A nanobody against MraZ

The target is the transcriptional regulator MraZ from Shewanella amazonensis.

Target sequence: MFKGASAINLDAKGRIAIPTRYREPLLSAHEGKLVITVDIQANCLLIYPADEWSLIEAKLLKLSDTQPTERALKRMLLGYAHEIEMDSNGRLLLPPPLRQYAQLDKKAMLVGQLNKFELWDEAQWQAQIQSAQDVIRSEDLAANERLADFSL

Starting nanobody, numbered sequentially rather than by an antibody scheme: EVQLVESGGGVVQPGGSLRLSCAASGFTISNYIMYWYRQAAGIERELIATIFGNGNTAYVDSVKGRFTISRDNSENTMYLQMNSLRAEDTGLYYCARSPVYSLRPEYWGQGTLVTVSS

This is the structural model for those sequences.
């Protein structure tokens, strides 16, 4: 279960170093095998352990190939998907089209999201945090049944 | 409360253009998948265009190349630019939003009427 945001850098070859705290879990539970793709709601990347990605593929199989929204979702998530493997130094090579999609510069943010990571340009991450605060302030949270009984 | 208010409908001649607006309140439109649907008399609502949170778009084939969905995040407003209008484009146009967990729209505006006739 991955948690926390870590500031990281892209090197000149387009590699990132996975924070040390994640390397052993990724190797021991997932053999260092990952799938990277795009998010469709934001210009960030999604990085799944390969076995977690298989569960996502099963959900995508159920979507229509003819409904425009479902077709667009499948094209983006599957079309950008790349199998990648963490190297012996804990680094991942990011495919150039994905770096372009997320507008990655030298500074990035790797964000744990339980079963996956999000990878953001650092400046874009700051904007996303502000946007999440605005959703919490502006949404009628009591009308959302899934949140009505939620408490920390 | 979530509110969606469409405007900009009217009567136009075939080949004409029209721009619809959908003013949103109670939420930030860029955080959600937003839609335009249309409904001709006696027919179920049909999806015509989608805009995702990151700005990517999708269209049904019948409007692709003629209609453009867009949004202005500073005004919290979505638009539909309709060019090269045809008689079969006549109908009631709705904007819609999905809930956070779904690709199905559940929040709808009241609709704005577009009539394409000579």

Every structure and binding effect described here is predicted by computation, not measured.

Round 1. With Asn54→Ala in CDR2, the binder is predicted to bind far better than the starting design, which has no reliable pose. Ala54 rests against target Ile40 and Ala42, and its backbone hydrogen-bonds to the backbones of Ile40 and Gln41. A small side chain probably eases this close approach of the main chains. This design becomes the running best.

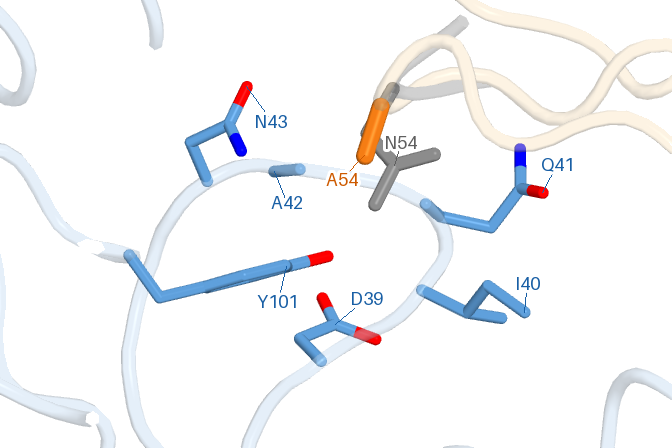
Asn54→Ala, with the old side chain gray, the new one orange, and target residues including Ile40, Gln41 and Ala42 blue. Dashes in these pictures mark polar contacts in a single prediction; the text counts only contacts that most of the models share.

Round 2. Against the target, the CDR3 Arg97→Ser form is predicted to perform on a par with the running best. Arg97 only grazes target Glu139, and serine makes no lasting contact. Elsewhere, gains and losses around target Ile40 and Gln41 appear to cancel. Arg97 stays.

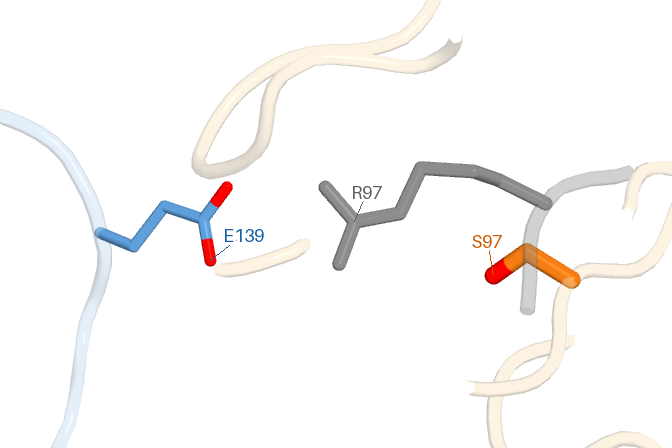
Arg97→Ser beside target Glu139.

Round 3. When Phe27→Asn in CDR1 and Gly53→Lys and Tyr59→Trp in CDR2 are introduced, predicted binding declines sharply. No reliable pose remains, and the set is dropped. Phe27 and Tyr59 lie at the margins, whereas the Gly53 backbone hydrogen-bonds to target Gln41. Lysine may crowd that approach, though its effect is not isolated.

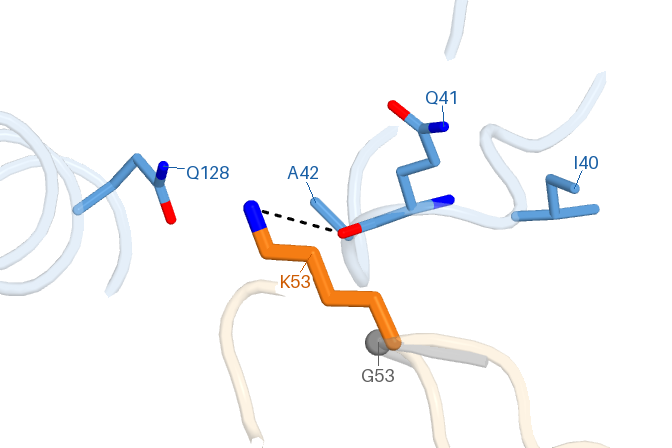
Gly53→Lys with target Ile40, Gln41, Ala42 and Gln128.

Round 4. With the running best as the baseline, Leu103→Tyr in CDR3 greatly lowers predicted affinity. Leucine only brushes target Glu70 and Leu73, yet the tyrosine variant cannot be placed with confidence. The ring may be too bulky, but such light contacts do not explain the size of the loss. Leu103 stays.

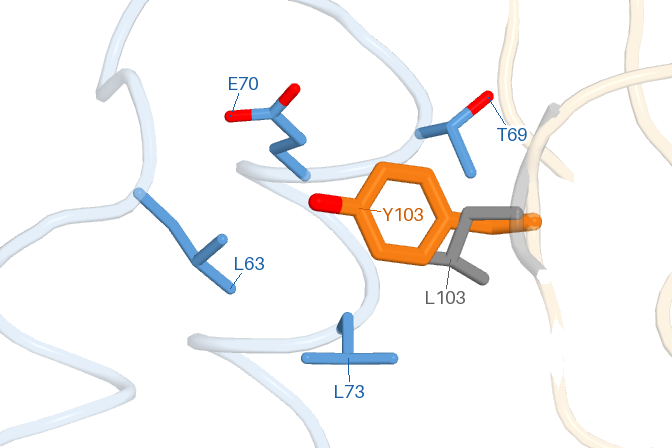
Leu103→Tyr with target Leu63, Thr69, Glu70 and Leu73.

Round 5. With Thr28→His and Ile33→Pro in CDR1 and Gly53→Ser in CDR2, the binder is expected to bind far worse. Thr28 and Ile33 make only glancing contact with target Asp134 and Gln41, respectively. The pose becomes uncertain, perhaps because proline distorts CDR1 or serine disturbs the Gly53 backbone bond to target Gln41. None is kept.

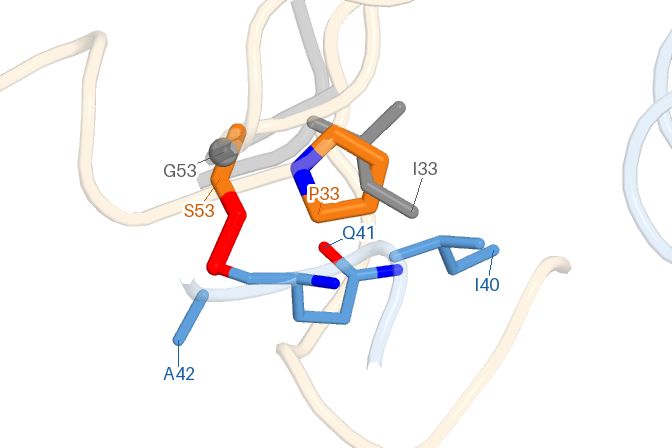
Gly53→Ser and Ile33→Pro with target Ile40, Gln41 and Ala42.

Round 6. The form combining the reversion Ala54→Asn with Tyr101→Gly and Leu103→Ile in CDR3 is predicted to perform worse than the running best. Asn54 keeps the backbone pairing and adds hydrogen bonds to target Ile40 and the target's own Tyr101, while Ile103 lies against target Glu70. Removing the binder's Tyr101 ring costs its contact with target Asn144. Even with further contacts from the binder's N-terminus and CDR1, the combination falls short and is dropped, with no single cause identifiable.

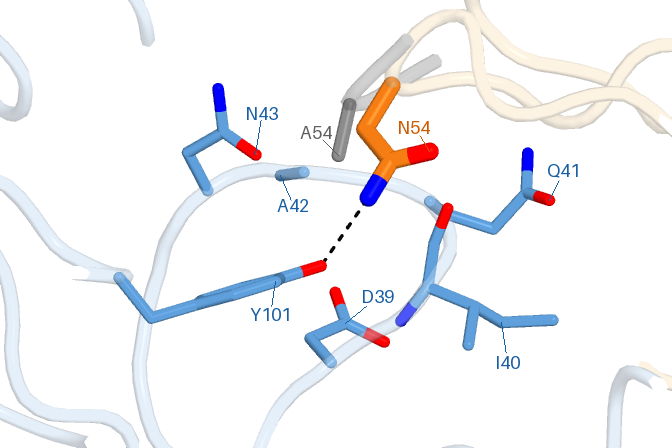
Ala54→Asn with target Asp39 to Asn43 and target Tyr101.

Round 7. When Phe27→His, Phe52→Asp and Tyr59→Trp enter the running best, modelled binding falls steeply. Of the replaced residues, only Phe52 in CDR2 is well engaged, lying against target Ile40, Thr69 and Ala72. A carboxylate probably suits this largely nonpolar patch poorly, although the other substitutions may contribute. The variant has no dependable pose and is set aside.

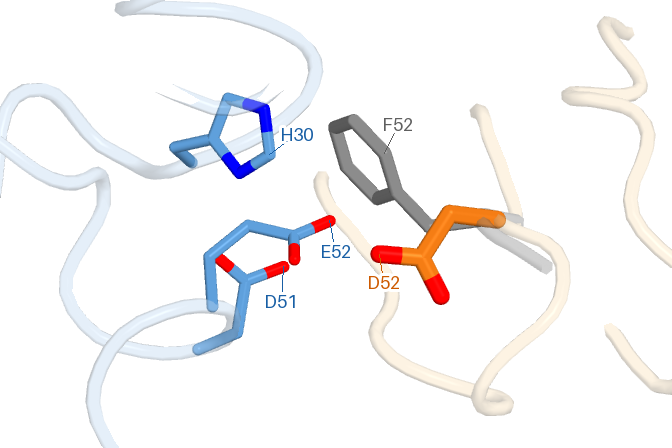
Phe52→Asp, with the old binder overlaid on the new pose, and target His30, Asp51 and Glu52.

Round 8. Relative to the running best, Ala54→Ile lowers predicted affinity. Isoleucine reaches further, to target Met76 and Tyr101, but the backbone pairing with target Ile40 and Gln41 disappears, as does the bond from binder Gly53 to Gln41. The branched side chain seems to prop the main chains apart, a cost that extra packing does not repay. Ala54 stays.

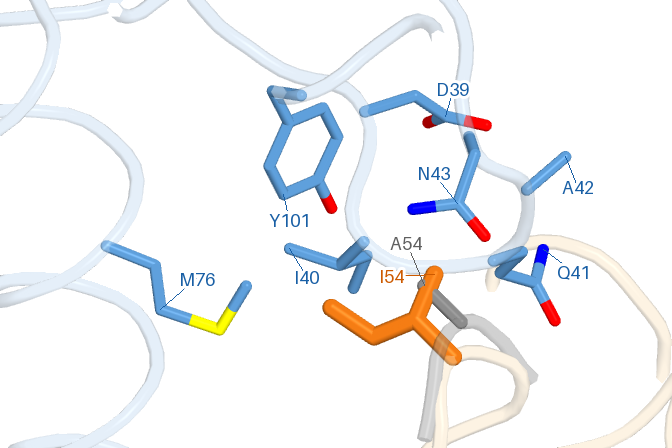
Ala54→Ile with target Asp39 to Asn43, Met76 and Tyr101.

Round 9. With Tyr59→Val in CDR2, the binder is predicted to bind worse. Either side chain only skims target Pro68, and the variant even gains a salt bridge from binder Asp61 to target Arg71 and a backbone hydrogen bond from binder Gly26 to target Ser138. The contacts do not explain the decline. Tyr59 stays.

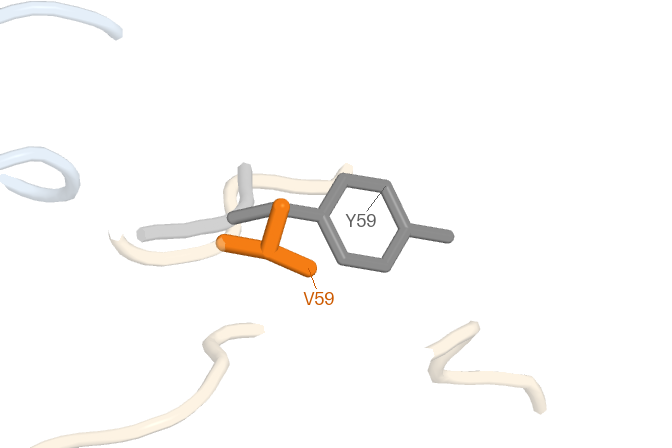
Tyr59→Val, with no target residue near enough to be drawn.

Round 10. Against the target, the Leu103→Lys form is computed to perform worse than the running best. Lysine forms no salt bridge with nearby target Glu70 and loses the light contact with Leu73. The interface also shifts: binder Phe52 trades target Ala72 for Leu73, binder Tyr101 meets target Thr69 and Glu70, and binder Ala58 leaves target Pro68. An opposite charge nearby is apparently not enough, and leucine is retained.

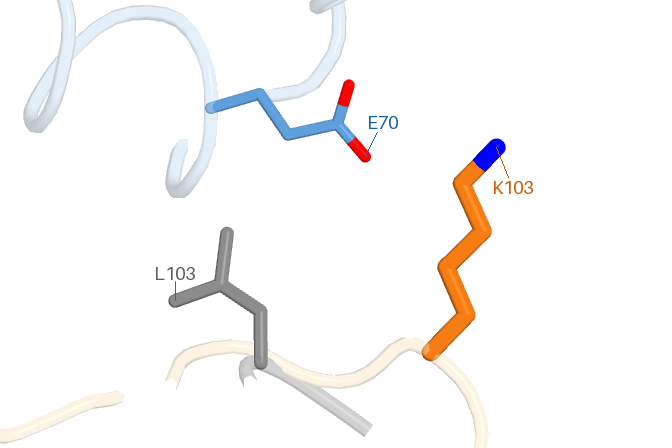
Leu103→Lys near target Glu70, with the old binder overlaid on the new pose.

Round 11. When Phe52→Arg is introduced alone, predicted binding declines sharply. The ring's packing against target Ile40, Thr69 and Ala72 gives way to an uncertain pose. This isolates position 52 and suggests that a flexible, charged side chain cannot stand in for its hydrophobic surface. Phe52 stays.

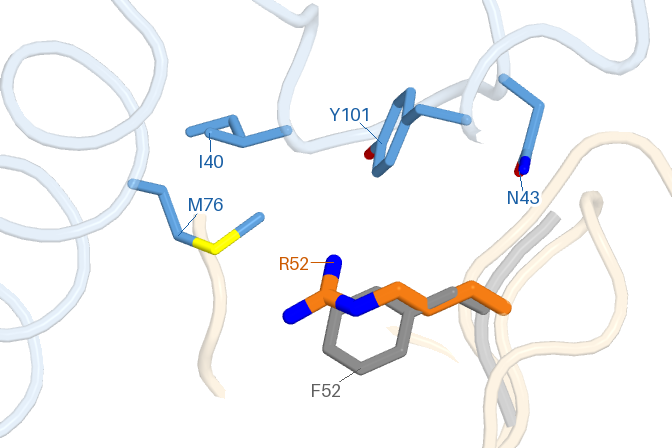
Phe52→Arg, with the old binder overlaid on the new pose, and target Ile40, Asn43, Met76 and Tyr101.

Round 12. With the running best as the baseline, Tyr32→Phe, Phe52→Ser and Val100→Asn, one in each CDR, greatly lower expected affinity. Tyr32 and Val100 have only faint contacts, including target Val135 and Glu139. Loss of the Phe52 ring is a likely cause, given round 11, though not a proven one. No credible pose emerges, and the set is dropped.

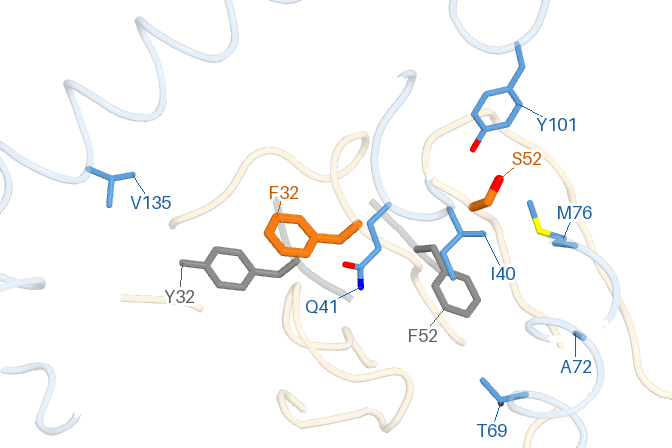
Phe52→Ser and Tyr32→Phe with target residues including Ile40, Gln41, Thr69, Ala72 and Val135.

Round 13. With Leu103→Arg in place, the binder is predicted to bind far worse. It has no reliable pose, so leucine stays. Lysine and arginine have now both fared poorly despite the nearby target Glu70, suggesting that a moderately sized nonpolar side chain beside target Leu73 matters more than charge pairing.

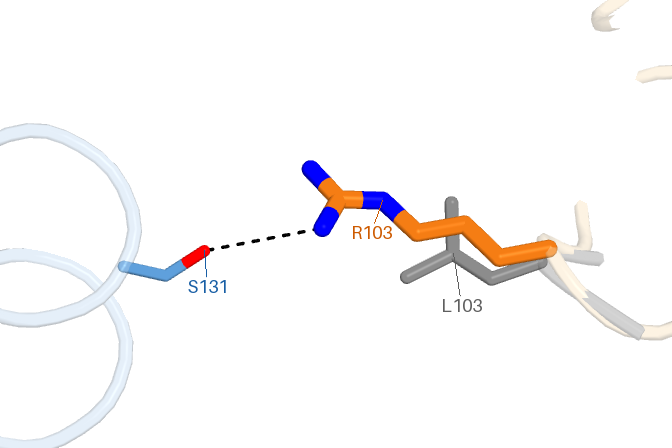
Leu103→Arg near target Ser131, with the old binder overlaid on the new pose.

Round 14. The CDR2 Ala58→Tyr form is predicted to perform far worse than the running best. Alanine sits against target Pro68, where there is probably too little room for an aromatic ring. The variant cannot be placed reliably and is discarded.

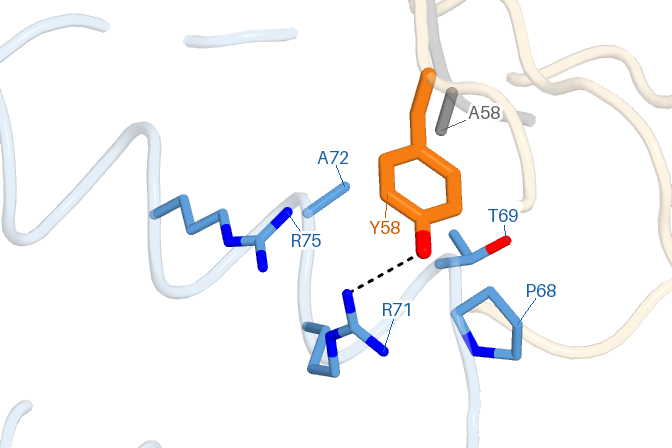
Ala58→Tyr with target Pro68, Thr69, Arg71, Ala72 and Arg75.

Round 15. When Pro99→Tyr, Val100→Leu and Glu106→Asp are introduced into CDR3, predicted binding improves. Pro99 has no stable contact, whereas Tyr99 hydrogen-bonds to target Asn144. Val100 merely grazes target Val135 and Glu139, whereas the longer Leu100 settles against Ile40, Gln41 and Leu73, bridging a target loop and helix. Binder Tyr101 also gains contact with target Arg146, while position 106 remains unengaged. The credit cannot be divided, and all three pass into the new running best.

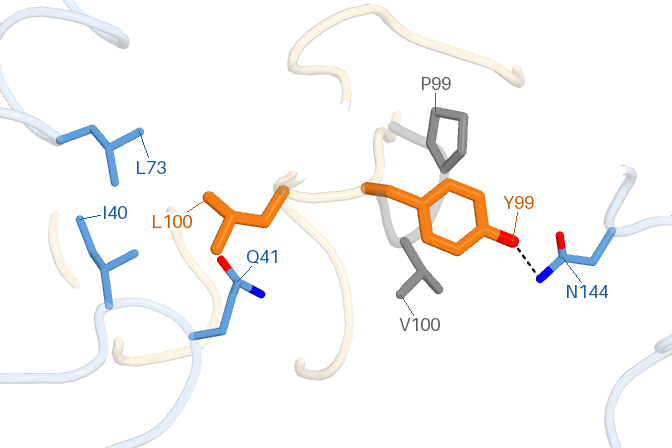
Val100→Leu and Pro99→Tyr, with the old binder overlaid on the new pose, and target Ile40, Gln41, Leu73 and Asn144.

Round 16. From this baseline, Tyr32→Gln, Ala58→Trp and Leu100→His greatly lower computed affinity. Each alters an engaged residue: Tyr32 hydrogen-bonds to target Gln41 and Glu139, Ala58 meets target Pro68, and Leu100 covers target Ile40 and Leu73. Bulk at 58, polarity at 100 or loss of the ring at 32 could each account for the uncertain pose. None is kept.

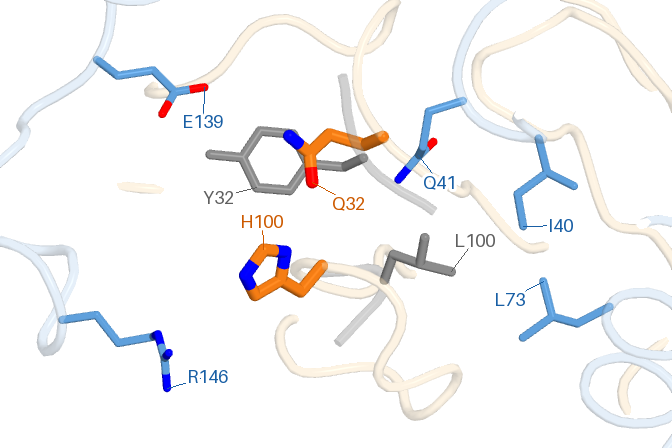
Leu100→His and Tyr32→Gln with target Ile40, Gln41, Leu73, Glu139 and Arg146.

Round 17. With Asn56→Ile in CDR2, the binder is expected to bind better. Both side chains lie against target Ile40 and Met76. Isoleucine gives up a hydrogen bond to target Tyr101, and binder Phe52 loses contact with target Ala72, but matching a hydrocarbon to nonpolar neighbours plausibly outweighs those losses. Ile56 joins the running best.

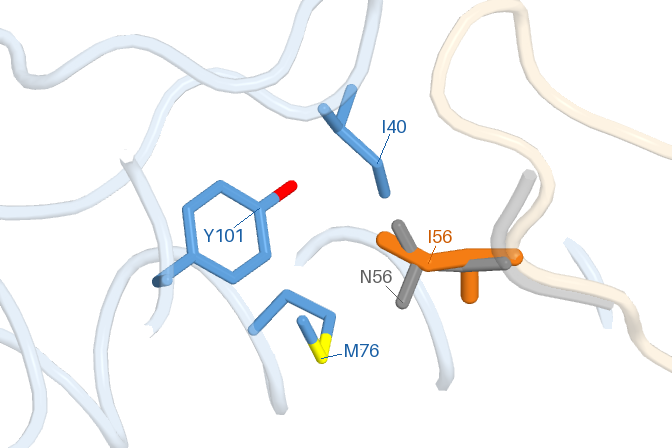
Asn56→Ile with target Ile40, Met76 and Tyr101.

Round 18. Against the target, the Gly53→Tyr form is predicted to perform far worse than the running best. Glycine's backbone bonds to target Gln41, and replacing it is by itself enough to leave the pose unresolved. Together with the lysine and serine variants, this suggests a need for glycine's small size or backbone freedom. Gly53 stays.

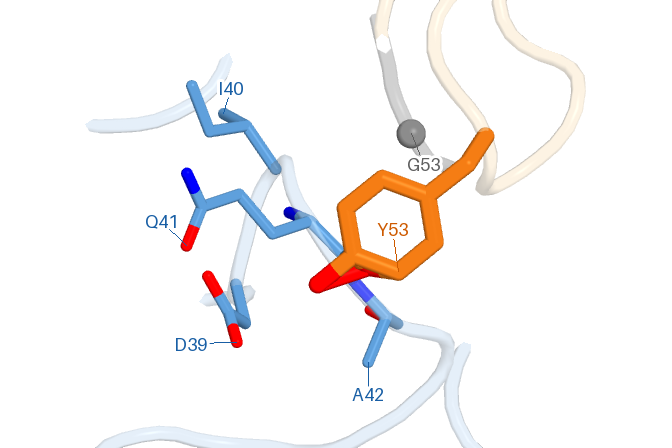
Gly53→Tyr with target Asp39, Ile40, Gln41 and Ala42.

Round 19. When Tyr101→Asp is introduced into the binder's CDR3, modelled binding improves. Tyrosine leans on and hydrogen-bonds to target Arg146, whereas aspartate forms a salt bridge with it. Binder Leu103 also gains packing against target Leu63. Charge complementarity probably more than repays the lost ring, and Asp101 is kept.

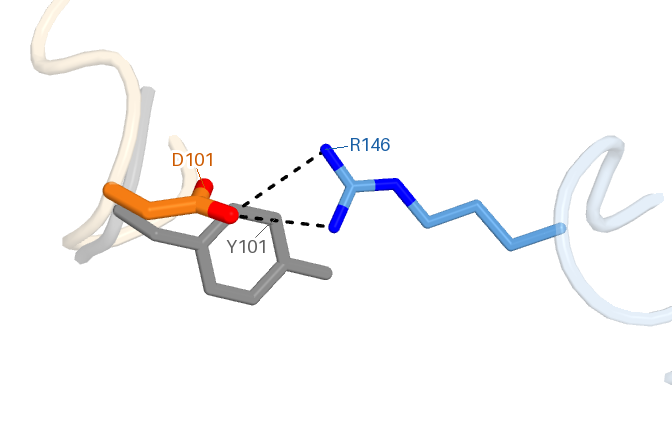
Binder Tyr101→Asp beside target Arg146.

The best design overall is that of round 19, which is predicted to bind far better than the start and has a confidently modelled interface. It carries Asn54→Ala, Asn56→Ile, Pro99→Tyr, Val100→Leu, Tyr101→Asp and Glu106→Asp.

Final sequence: EVQLVESGGGVVQPGGSLRLSCAASGFTISNYIMYWYRQAAGIERELIATIFGAGITAYVDSVKGRFTISRDNSENTMYLQMNSLRAEDTGLYYCARSYLDSLRPDYWGQGTLVTVSS

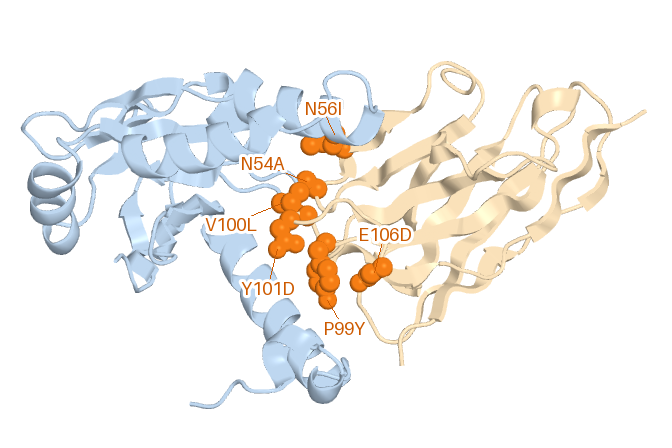
The final complex, with the target pale blue, the binder pale orange and side chains that differ from the start as orange spheres.

The predictions favor a binder whose main chain lies close to the target loop at Ile40 and Gln41. Binder Tyr32, Gly53 and Ala54 supply backbone hydrogen bonds there, with glycine preferred at 53 and a small side chain at 54. Around these bonds they favor hydrophobic residues that link target Ile40 to the neighbouring helix: binder Phe52 reaches target Thr69, Ile56 reaches target Met76, and Leu100 reaches target Leu73.

Further out, the favored design sets a small Ala58 and framework Val60 against target Pro68, hydrogen-bonds Thr50 to target Thr69, and lays the aliphatic Leu103 across target Leu63, Glu70 and Leu73. Binder Phe27 and Thr28 meet target Glu139, and an acidic residue at binder position 101 pairs with target Arg146.

The predictions disfavor added bulk at binder positions 53, 54 and 58, a charged or polar replacement for Phe52, valine at 59, and tyrosine or a basic residue at 103. They reward close backbone pairing and well-matched side chains more than additional contacts alone.